Engineer: The starting design is a nanobody against a phage VRR-NUC domain-containing protein.

Target: MHQFIHVRVPVGKRLPMTVSEKIFQDQVIKVARMQQWLVFHASPSSPRPGVWRSDGNGFPDLVLVSTSVPSRGVIFCELKTAEGKLSAEQEKYARCLINAGIEYHLWRPRDLDAIAARLGRQAKIQ

Starting binder: QVQLQESGGGLVQAGGSLRLSCAASGNTFSENTMGWYRQAPGKEREFVAAILGSGVELYADSVKGRFTISRDNAKNTVYLQMNSLKPEDTAVYYCASNAQKYWGQGTQVTVSS

The predicted pose of the binder on its target:
């Protein structure tokens, strides 16, 4: 008797964060907390109805607020794998945050050294 | 300190093209978002385009398809290629660093009908 092997993409047109994106997010959060940033992470580790609603859809993955070095400021960031793209809703948040004068980054795993430098206790906004 | 200097503005007829440059000094330029903004007389400053450290480009709807932002990390310079210019594109154009912390002095673009 054959068993069918089914590979399914989750329901809907937007996919949840991949495993590799989740690992990258956890790395960034760990670095941020070790460097004394408060971290709000809005991206679910799994899909939730509230995250997919229009008033929360596309919001950046993390907000980082410096505690011990106030000049490091506040950062909004989106985390993607090497080939990940901004969705239309994520792009809208990016444009509006940048236009509002908020520090915004799209970070990828290859950026880990730059991320560590930016989040370090000696980092300065330049 | 970061210093930003725009250049390339001028007078051009509708349908024409201009290329603006913004030379940056004094930071980790390649890791920073850079943006172009413009302000016409009597109007609020508005977003035109941004280029992220990753190279991702973002545009205001009013310029998408006509303007192209780019960067040359070796020269610490950001460019705005403006094609198919319209009189409503007339403004002082400013470049700014991430978080709008540092601004250039602006360059005038005038598009005649």
């Amino acid at each position: 008797m054959h068993q069918f092997i089914h590979v399914r993409v989750p329901v809907g047109k937007r996919l949840p964060m991949t495993v590799s994106e989740k690992i990258f997010q956890d790395q960034v959060i760990k670095v941020a907390r070790m460097q004394q940033w408060l971290v709000f992470h809005a991206s679910p580790s799994s899909p939730r109805p509230g995250v997919w609603r229009s008033d929360g859809n596309g919001f950046p993955d993390l907000v980082l607020v410096s505690t011990s070095v106030p000049s490091r400021g506040v950062i909004f960031c989106e985390l993607k794998t090497a080939e990940g793209k901004l969705s239309a809703e994520q792009e809208k948040y990016a444009r509006c945050l940048i236009n509002a004068g908020i520090e915004y980054h799209l970070w990828r795993p290859r950026d880990l050294d730059a991320i560590a430098a930016r989040l370090g206790r000696q980092a300065k906004i330049q | 300190q970061v210093q930003l200097q725009e250049s390339g503005g001028g007078l051009v007829q509708a349908g024409g093209s201009l290329r603006l440059s913004c030379a940056a000094s004094g930071n980790t330029f390649s890791e920073n978002t850079m943006g172009w903004y413009r302000q016409a007389p009597g109007k609020e400053r508005e977003f035109v385009a941004a280029i992220l450290g990753s190279g991702v480009e973002l545009y205001a709807d009013s310029v998408k398809g006509r303007f192209t932002i780019s960067r040359d990390n070796a020269k610490n310079t950001v460019y705005l290629q403006m094609n198919s210019l319209k009189p409503e594109d007339t403004a002082v154009y400013y470049c700014a660093s991430n978080a709008q912390k540092y601004w250039g002095q602006g360059t005038q673009v005038t598009v005649s009908s």

How does it sit?

Analyst: Every structure and binding outcome here is a model's output, not a measurement. Numbering runs sequentially along each chain, without an antibody scheme. Binder F47, A50 and L58 cover the target helix carrying E91, A94, R95 and I98, while binder Y37 and Q100 hydrogen-bond to its backbone. Binder T33, L52, N98 and A99 meet the neighbouring target stretch from E103 to L106. This design is our first reference.

Engineer: Take E31F, N32L, V56N and N98R. Binder E31 grazes target A114, N32 has no steady partner, V56 brushes target L86, L106 and R108, and N98 meets target E103 and Y104. Is this variant predicted to strengthen or weaken binding?

Analyst: Predicted to weaken it greatly. Binder F31 packs around target W107, N56 hydrogen-bonds to target R108, and R98 pairs with target E103. But R98 also nears target R118, and that repulsion may contribute.

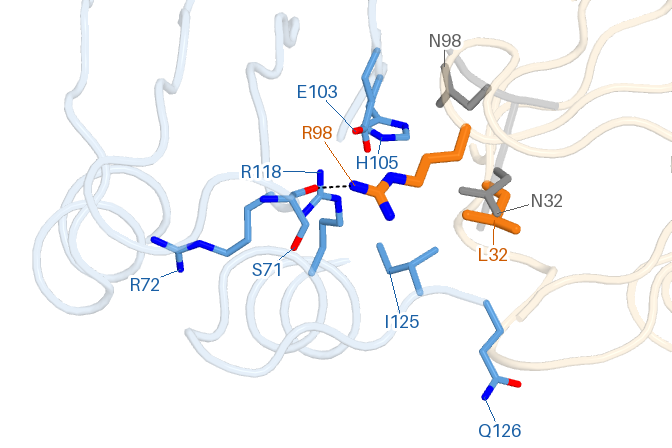
N98R and N32L near target E103, R118 and I125, with old side chains gray, new ones orange and target residues blue. Here and below, any dashes link polar atoms that lie close in one sampled model; a bond that most other predictions lack is treated as absent in the text.

Engineer: True or false: E31I alone, replacing that light touch on target A114, strengthens predicted binding.

Analyst: False; it gets weaker. The isoleucine packs on target A114 and its backbone bonds to target H105, so the contacts don't explain the loss.

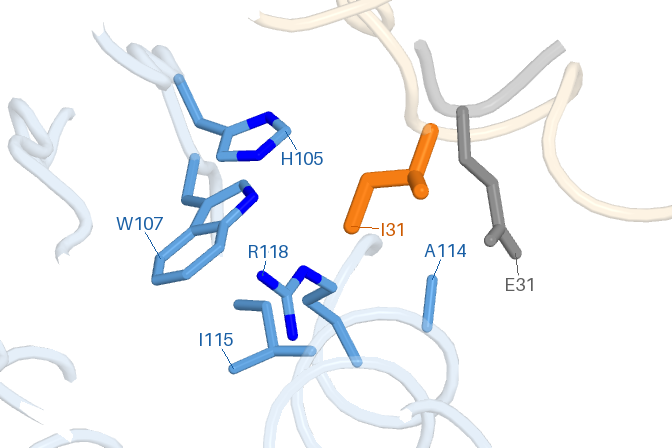
E31I beside target H105, W107 and A114.

Engineer: Is N32S with L58N a predicted affinity gain? Binder N32 is unpartnered, and L58 rests on target E91, A94 and R95.

Analyst: No, predicted affinity falls sharply, and no reliable pose emerges. Putting a polar amide where leucine covers the helix is a plausible cause.

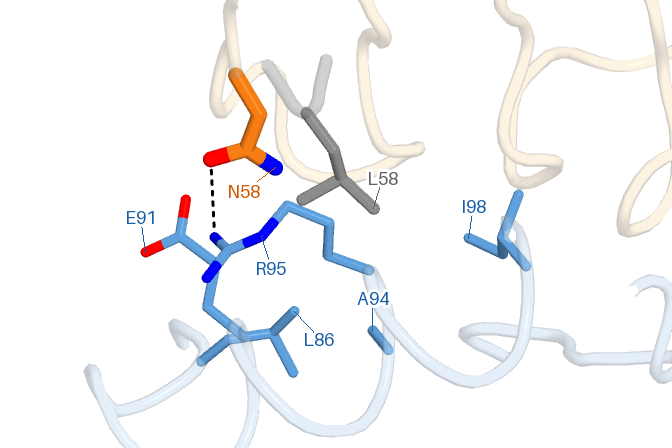
L58N beside target E91, A94 and R95.

Engineer: Binder N27 has no lasting contact. Should N27L strengthen or weaken binding?

Analyst: It is predicted to strengthen it, and becomes the reference. The leucine packs on target Q126, which binder T28 and N32 now hydrogen-bond. Holding the target's chain end apparently outweighs losing backbone bonds to target Y104.

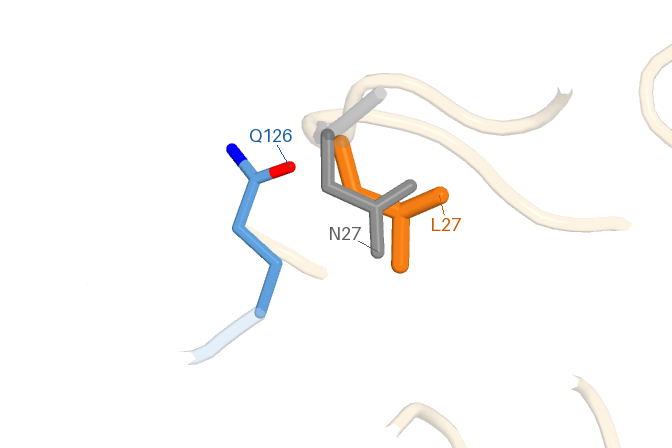
N27L beside target Q126.

Engineer: Binder L52 lies against target Y104, and S97 bonds to target Q126's backbone. True or false: L52I with S97A improves predicted binding.

Analyst: False; it gets much weaker, with no dependable pose. Alanine lacks the bonding hydroxyl and isoleucine branches closer to the backbone; either could matter.

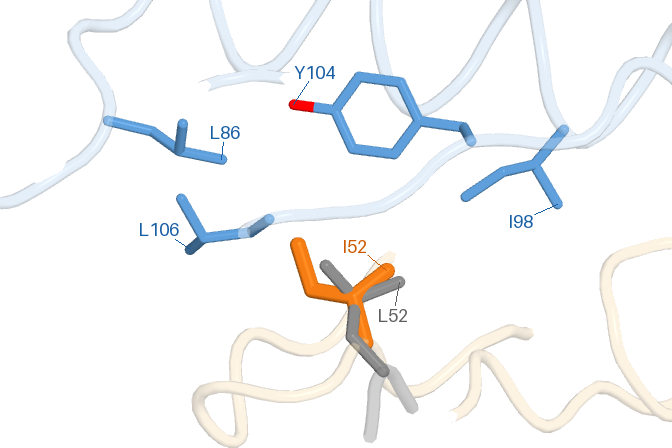
L52I beside target Y104 and L106.

Engineer: Does L58N with Y59R gain affinity? Binder L58 covers the helix, while Y59 only skims target R95.

Analyst: No, predicted affinity drops steeply and the pose is uncertain. Both L58N variants fare badly, suggesting this site prefers a hydrophobic residue, though neither isolates the swap.

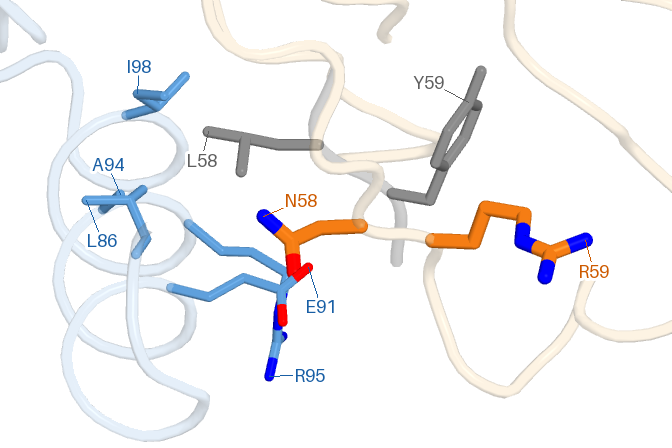
L58N and Y59R near target E91, A94 and R95.

Engineer: Binder S54 just reaches target L106 and R110. Is S54N predicted to strengthen or weaken binding?

Analyst: To weaken it. The asparagine hydrogen-bonds to target D111 and the L106 backbone, but binder E31 leaves target A114 and L58 leaves target R95. Those losses may outweigh the new bonds.

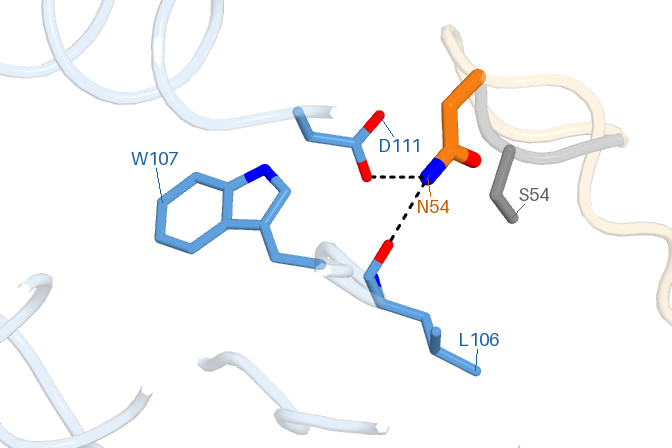
S54N beside target L106 and D111.

Engineer: Binder T33 brushes target I98 and Y104, and A99 packs on target E103. True or false: T33I with A99F strengthens binding.

Analyst: False; predicted binding is far weaker, without a convincing pose. The larger hydrophobic side chains may crowd this partly polar surface.

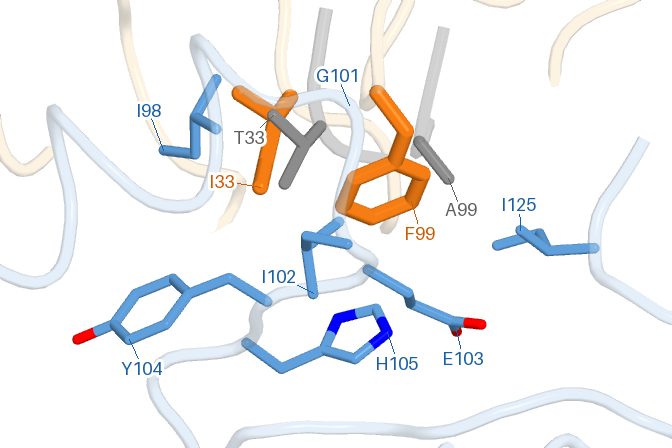
A99F and T33I near target I98, E103 and Y104.

Engineer: Consider L27Q, E31L, A50E and N98Y. The old residues touch target Q126, A114, I98, and E103 plus Q126, respectively. Is that an affinity gain?

Analyst: No, a large predicted loss, and no pose is trustworthy. Pressing a glutamate against hydrophobic target I98 could be costly, but the swaps can't be separated.

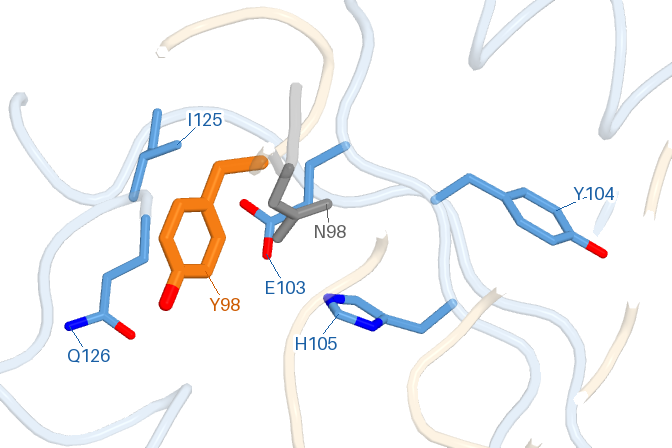
N98Y near target E103 and Q126, with the variant laid onto the earlier design's pose.

Engineer: Now S54N, L58F, A99N and Q100N. Binder S54 grazes target L106, L58 covers the helix, A99 meets target E103, and Q100 bonds to the backbone of target I98 and N99. Stronger or weaker?

Analyst: Predicted to be stronger, and this becomes the reference. Binder F58 extends its packing to target L86, I98 and Y104, N54 bonds to target L106 and D111, N99 adds target G101, and N100 keeps the backbone bonds. Binder E31 forms a salt bridge with target R121, while L27 and T28 loosen from target Q126. Since S54N alone loses ground, the gain probably depends on its companions.

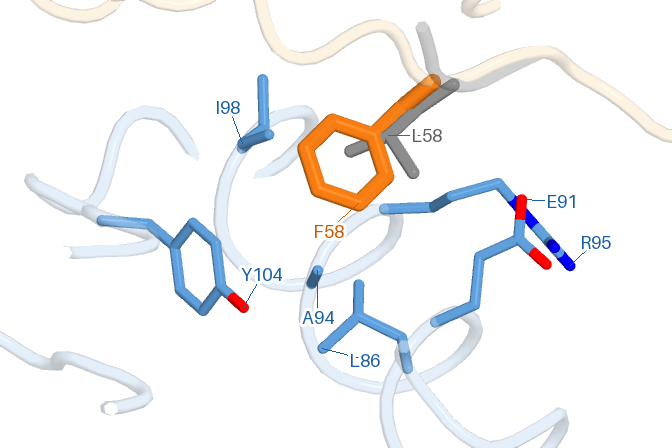
L58F among target L86, A94, I98 and Y104.

Engineer: True or false: L27N, E31I, N98G and N99G strengthen binding. Binder L27 and N98 skim target Q126, E31 pairs with target R121, and N99 packs on target G101 and E103.

Analyst: False; predicted binding is much weaker, and the pose shifts. Binder I31 packs around target W107 and I115, but the salt bridge is gone and the glycines make little contact. They may also leave CDR3 too flexible.

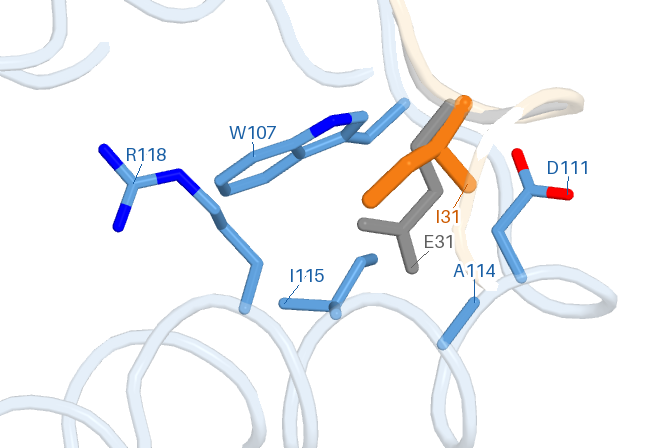
E31I near target W107, A114 and I115, with the old binder laid onto the new pose.

Engineer: Is L27N with G53P an affinity gain? Binder L27 hardly meets target Q126, and G53 has no steady contact.

Analyst: Yes, predicted affinity improves, and both swaps enter the reference. Binder P53 packs on target H105, while N27 is unpartnered. Proline may also stiffen CDR2, making it the likelier contributor, though it isn't tested alone.

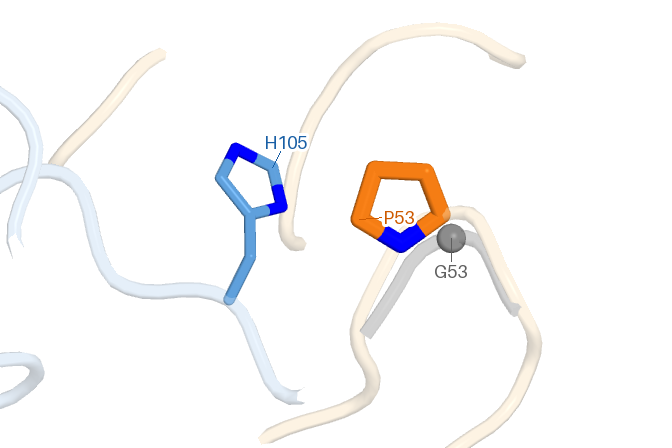
G53P beside target H105.

Engineer: Try T28F, L52M, N54L and Y102R. Binder T28 and Y102 brush target K124 and Q126 respectively, L52 covers target Y104 through L106, and N54 bonds to target L106 and D111. Stronger or weaker?

Analyst: Predicted to be far weaker, with no settled pose. Leucine can't replace asparagine's side-chain hydrogen bonds, one possible cause among several.

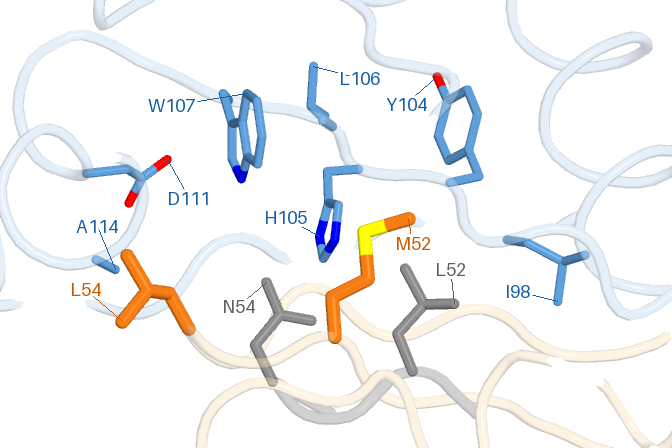
N54L and L52M near target Y104, L106 and D111.

Engineer: Binder N99 rests on target G101 and E103, and Y102 grazes target Q126. True or false: N99S with Y102T improves binding.

Analyst: False; predicted binding weakens. The serine bonds to target I98's backbone, while binder Y37 and N100 lose their bonds there, probably a poor trade. Binder T102 finds no steady partner.

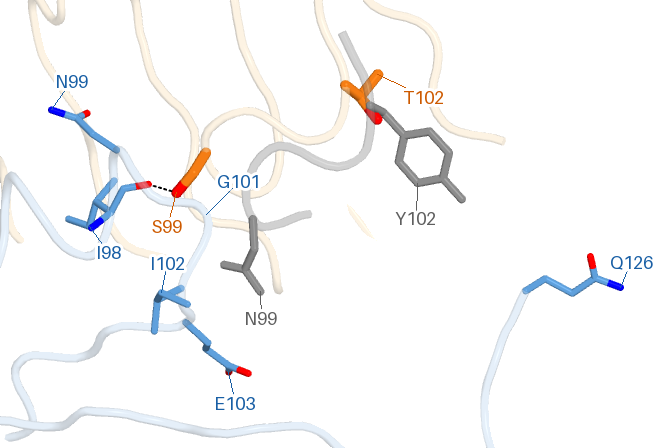
N99S and Y102T near target I98, G101 and Q126.

Engineer: Do N54Y, F58K, Y59E and N99Q gain affinity? Binder N54 bonds to target D111, F58 spans the patch around target I98, Y59 skims target R95, and N99 meets target G101 and E103.

Analyst: No, predicted affinity falls heavily and no credible pose remains. Lysine likely suits that largely hydrophobic patch poorly, and tyrosine may not fit the asparagine's site.

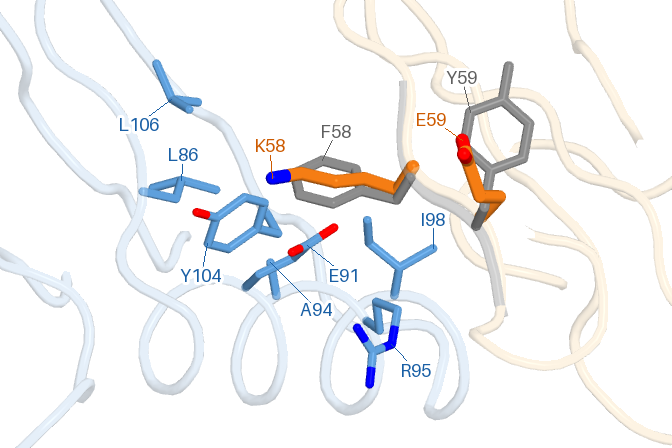
F58K and Y59E near target L86, R95 and I98, with the variant laid onto the earlier design's pose.

Engineer: Binder V56 packs on target L106. Does V56Y strengthen or weaken binding?

Analyst: Neither; predicted binding stays about the same, and valine remains. The tyrosine also reaches target L86, so there seems to be room but little reward for bulk.

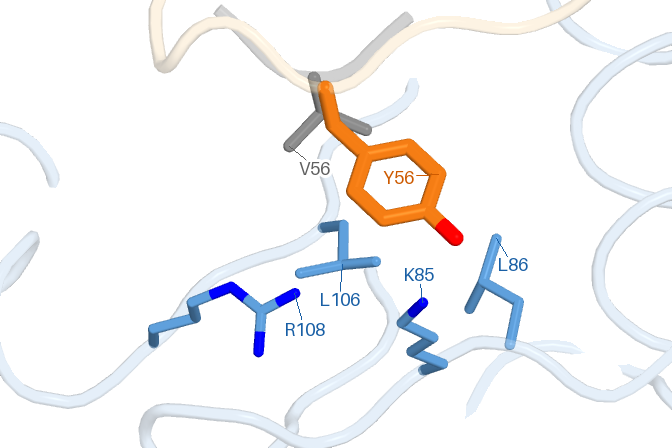
V56Y beside target L86 and L106.

Engineer: True or false: P53L, N54D, Y59L and N99H strengthen binding. The old residues meet target H105, L106 plus D111, R95 lightly, and G101 plus E103, respectively.

Analyst: False; predicted binding is much weaker. Binder L53 loses target H105, and H99 keeps only target E103. Binder D54 makes neither hydrogen bond, plausibly because aspartate lacks a side-chain donor and repels target D111.

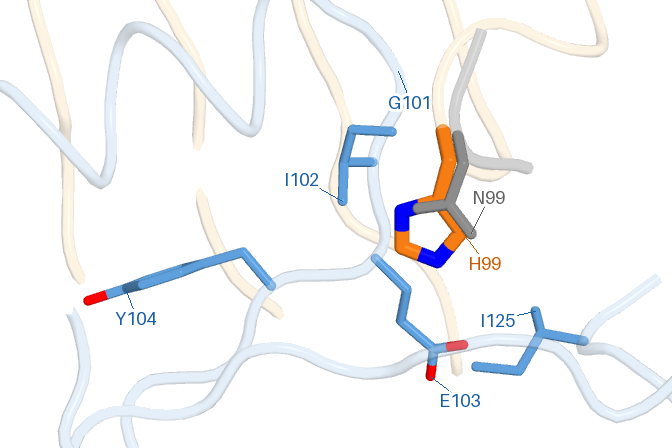
N99H beside target G101 and E103.

Engineer: Is F58I a gain-of-affinity swap? The phenylalanine touches target L86, E91, A94, R95, I98 and Y104.

Analyst: No, predicted affinity is essentially unchanged, so phenylalanine stays. The isoleucine retains target A94, R95 and I98, and binder F47 picks up I98. Hydrophobic cover seems to matter more than the ring.

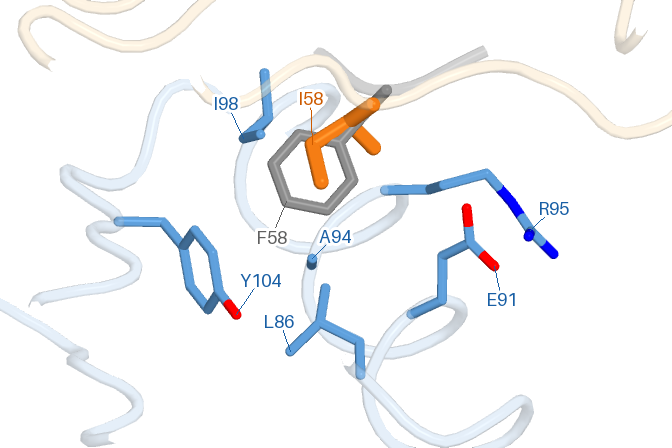
F58I beside target A94, R95 and I98.

Engineer: Which design comes out best overall?

Analyst: The one carrying G53P, S54N, L58F, A99N and Q100N, with position 27 back to asparagine. It is predicted to bind far better than the start, with a confidently modelled interface.

Final binder: QVQLQESGGGLVQAGGSLRLSCAASGNTFSENTMGWYRQAPGKEREFVAAILPNGVEFYADSVKGRFTISRDNAKNTVYLQMNSLKPEDTAVYYCASNNNKYWGQGTQVTVSS

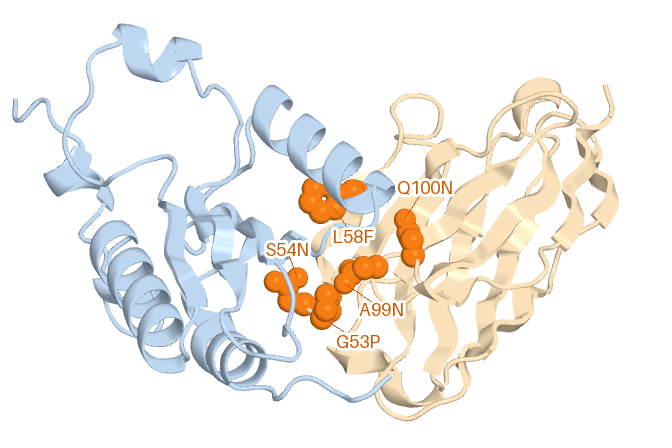
The final complex, with the target pale blue, the binder pale orange and side chains that differ from the start as orange spheres.

Engineer: So what does this target want from a binder?

Analyst: The predictions favor hydrophobic cover around target A94, I98, Y104 and L106, from binder F47, A50, L52 and a phenylalanine or isoleucine at 58. Binder 56 accepts valine or tyrosine. They favor proline at binder 53 against target H105 and, in this combination, asparagine at 54 bonding to target D111 and L106. Binder Y37 and N100 hold the backbone at the helix's end, with binder N99 against target G101 and E103. Binder E31, D61 and K64 add salt bridges to target R121, R95 and E91, respectively.

The predictions argue against hydrophobic swaps at binder 31. Less certainly, because these swaps come in groups, they argue against polar or charged residues at 58, charge at 50, replacing N54, and bulky residues or glycine at 98 and 99.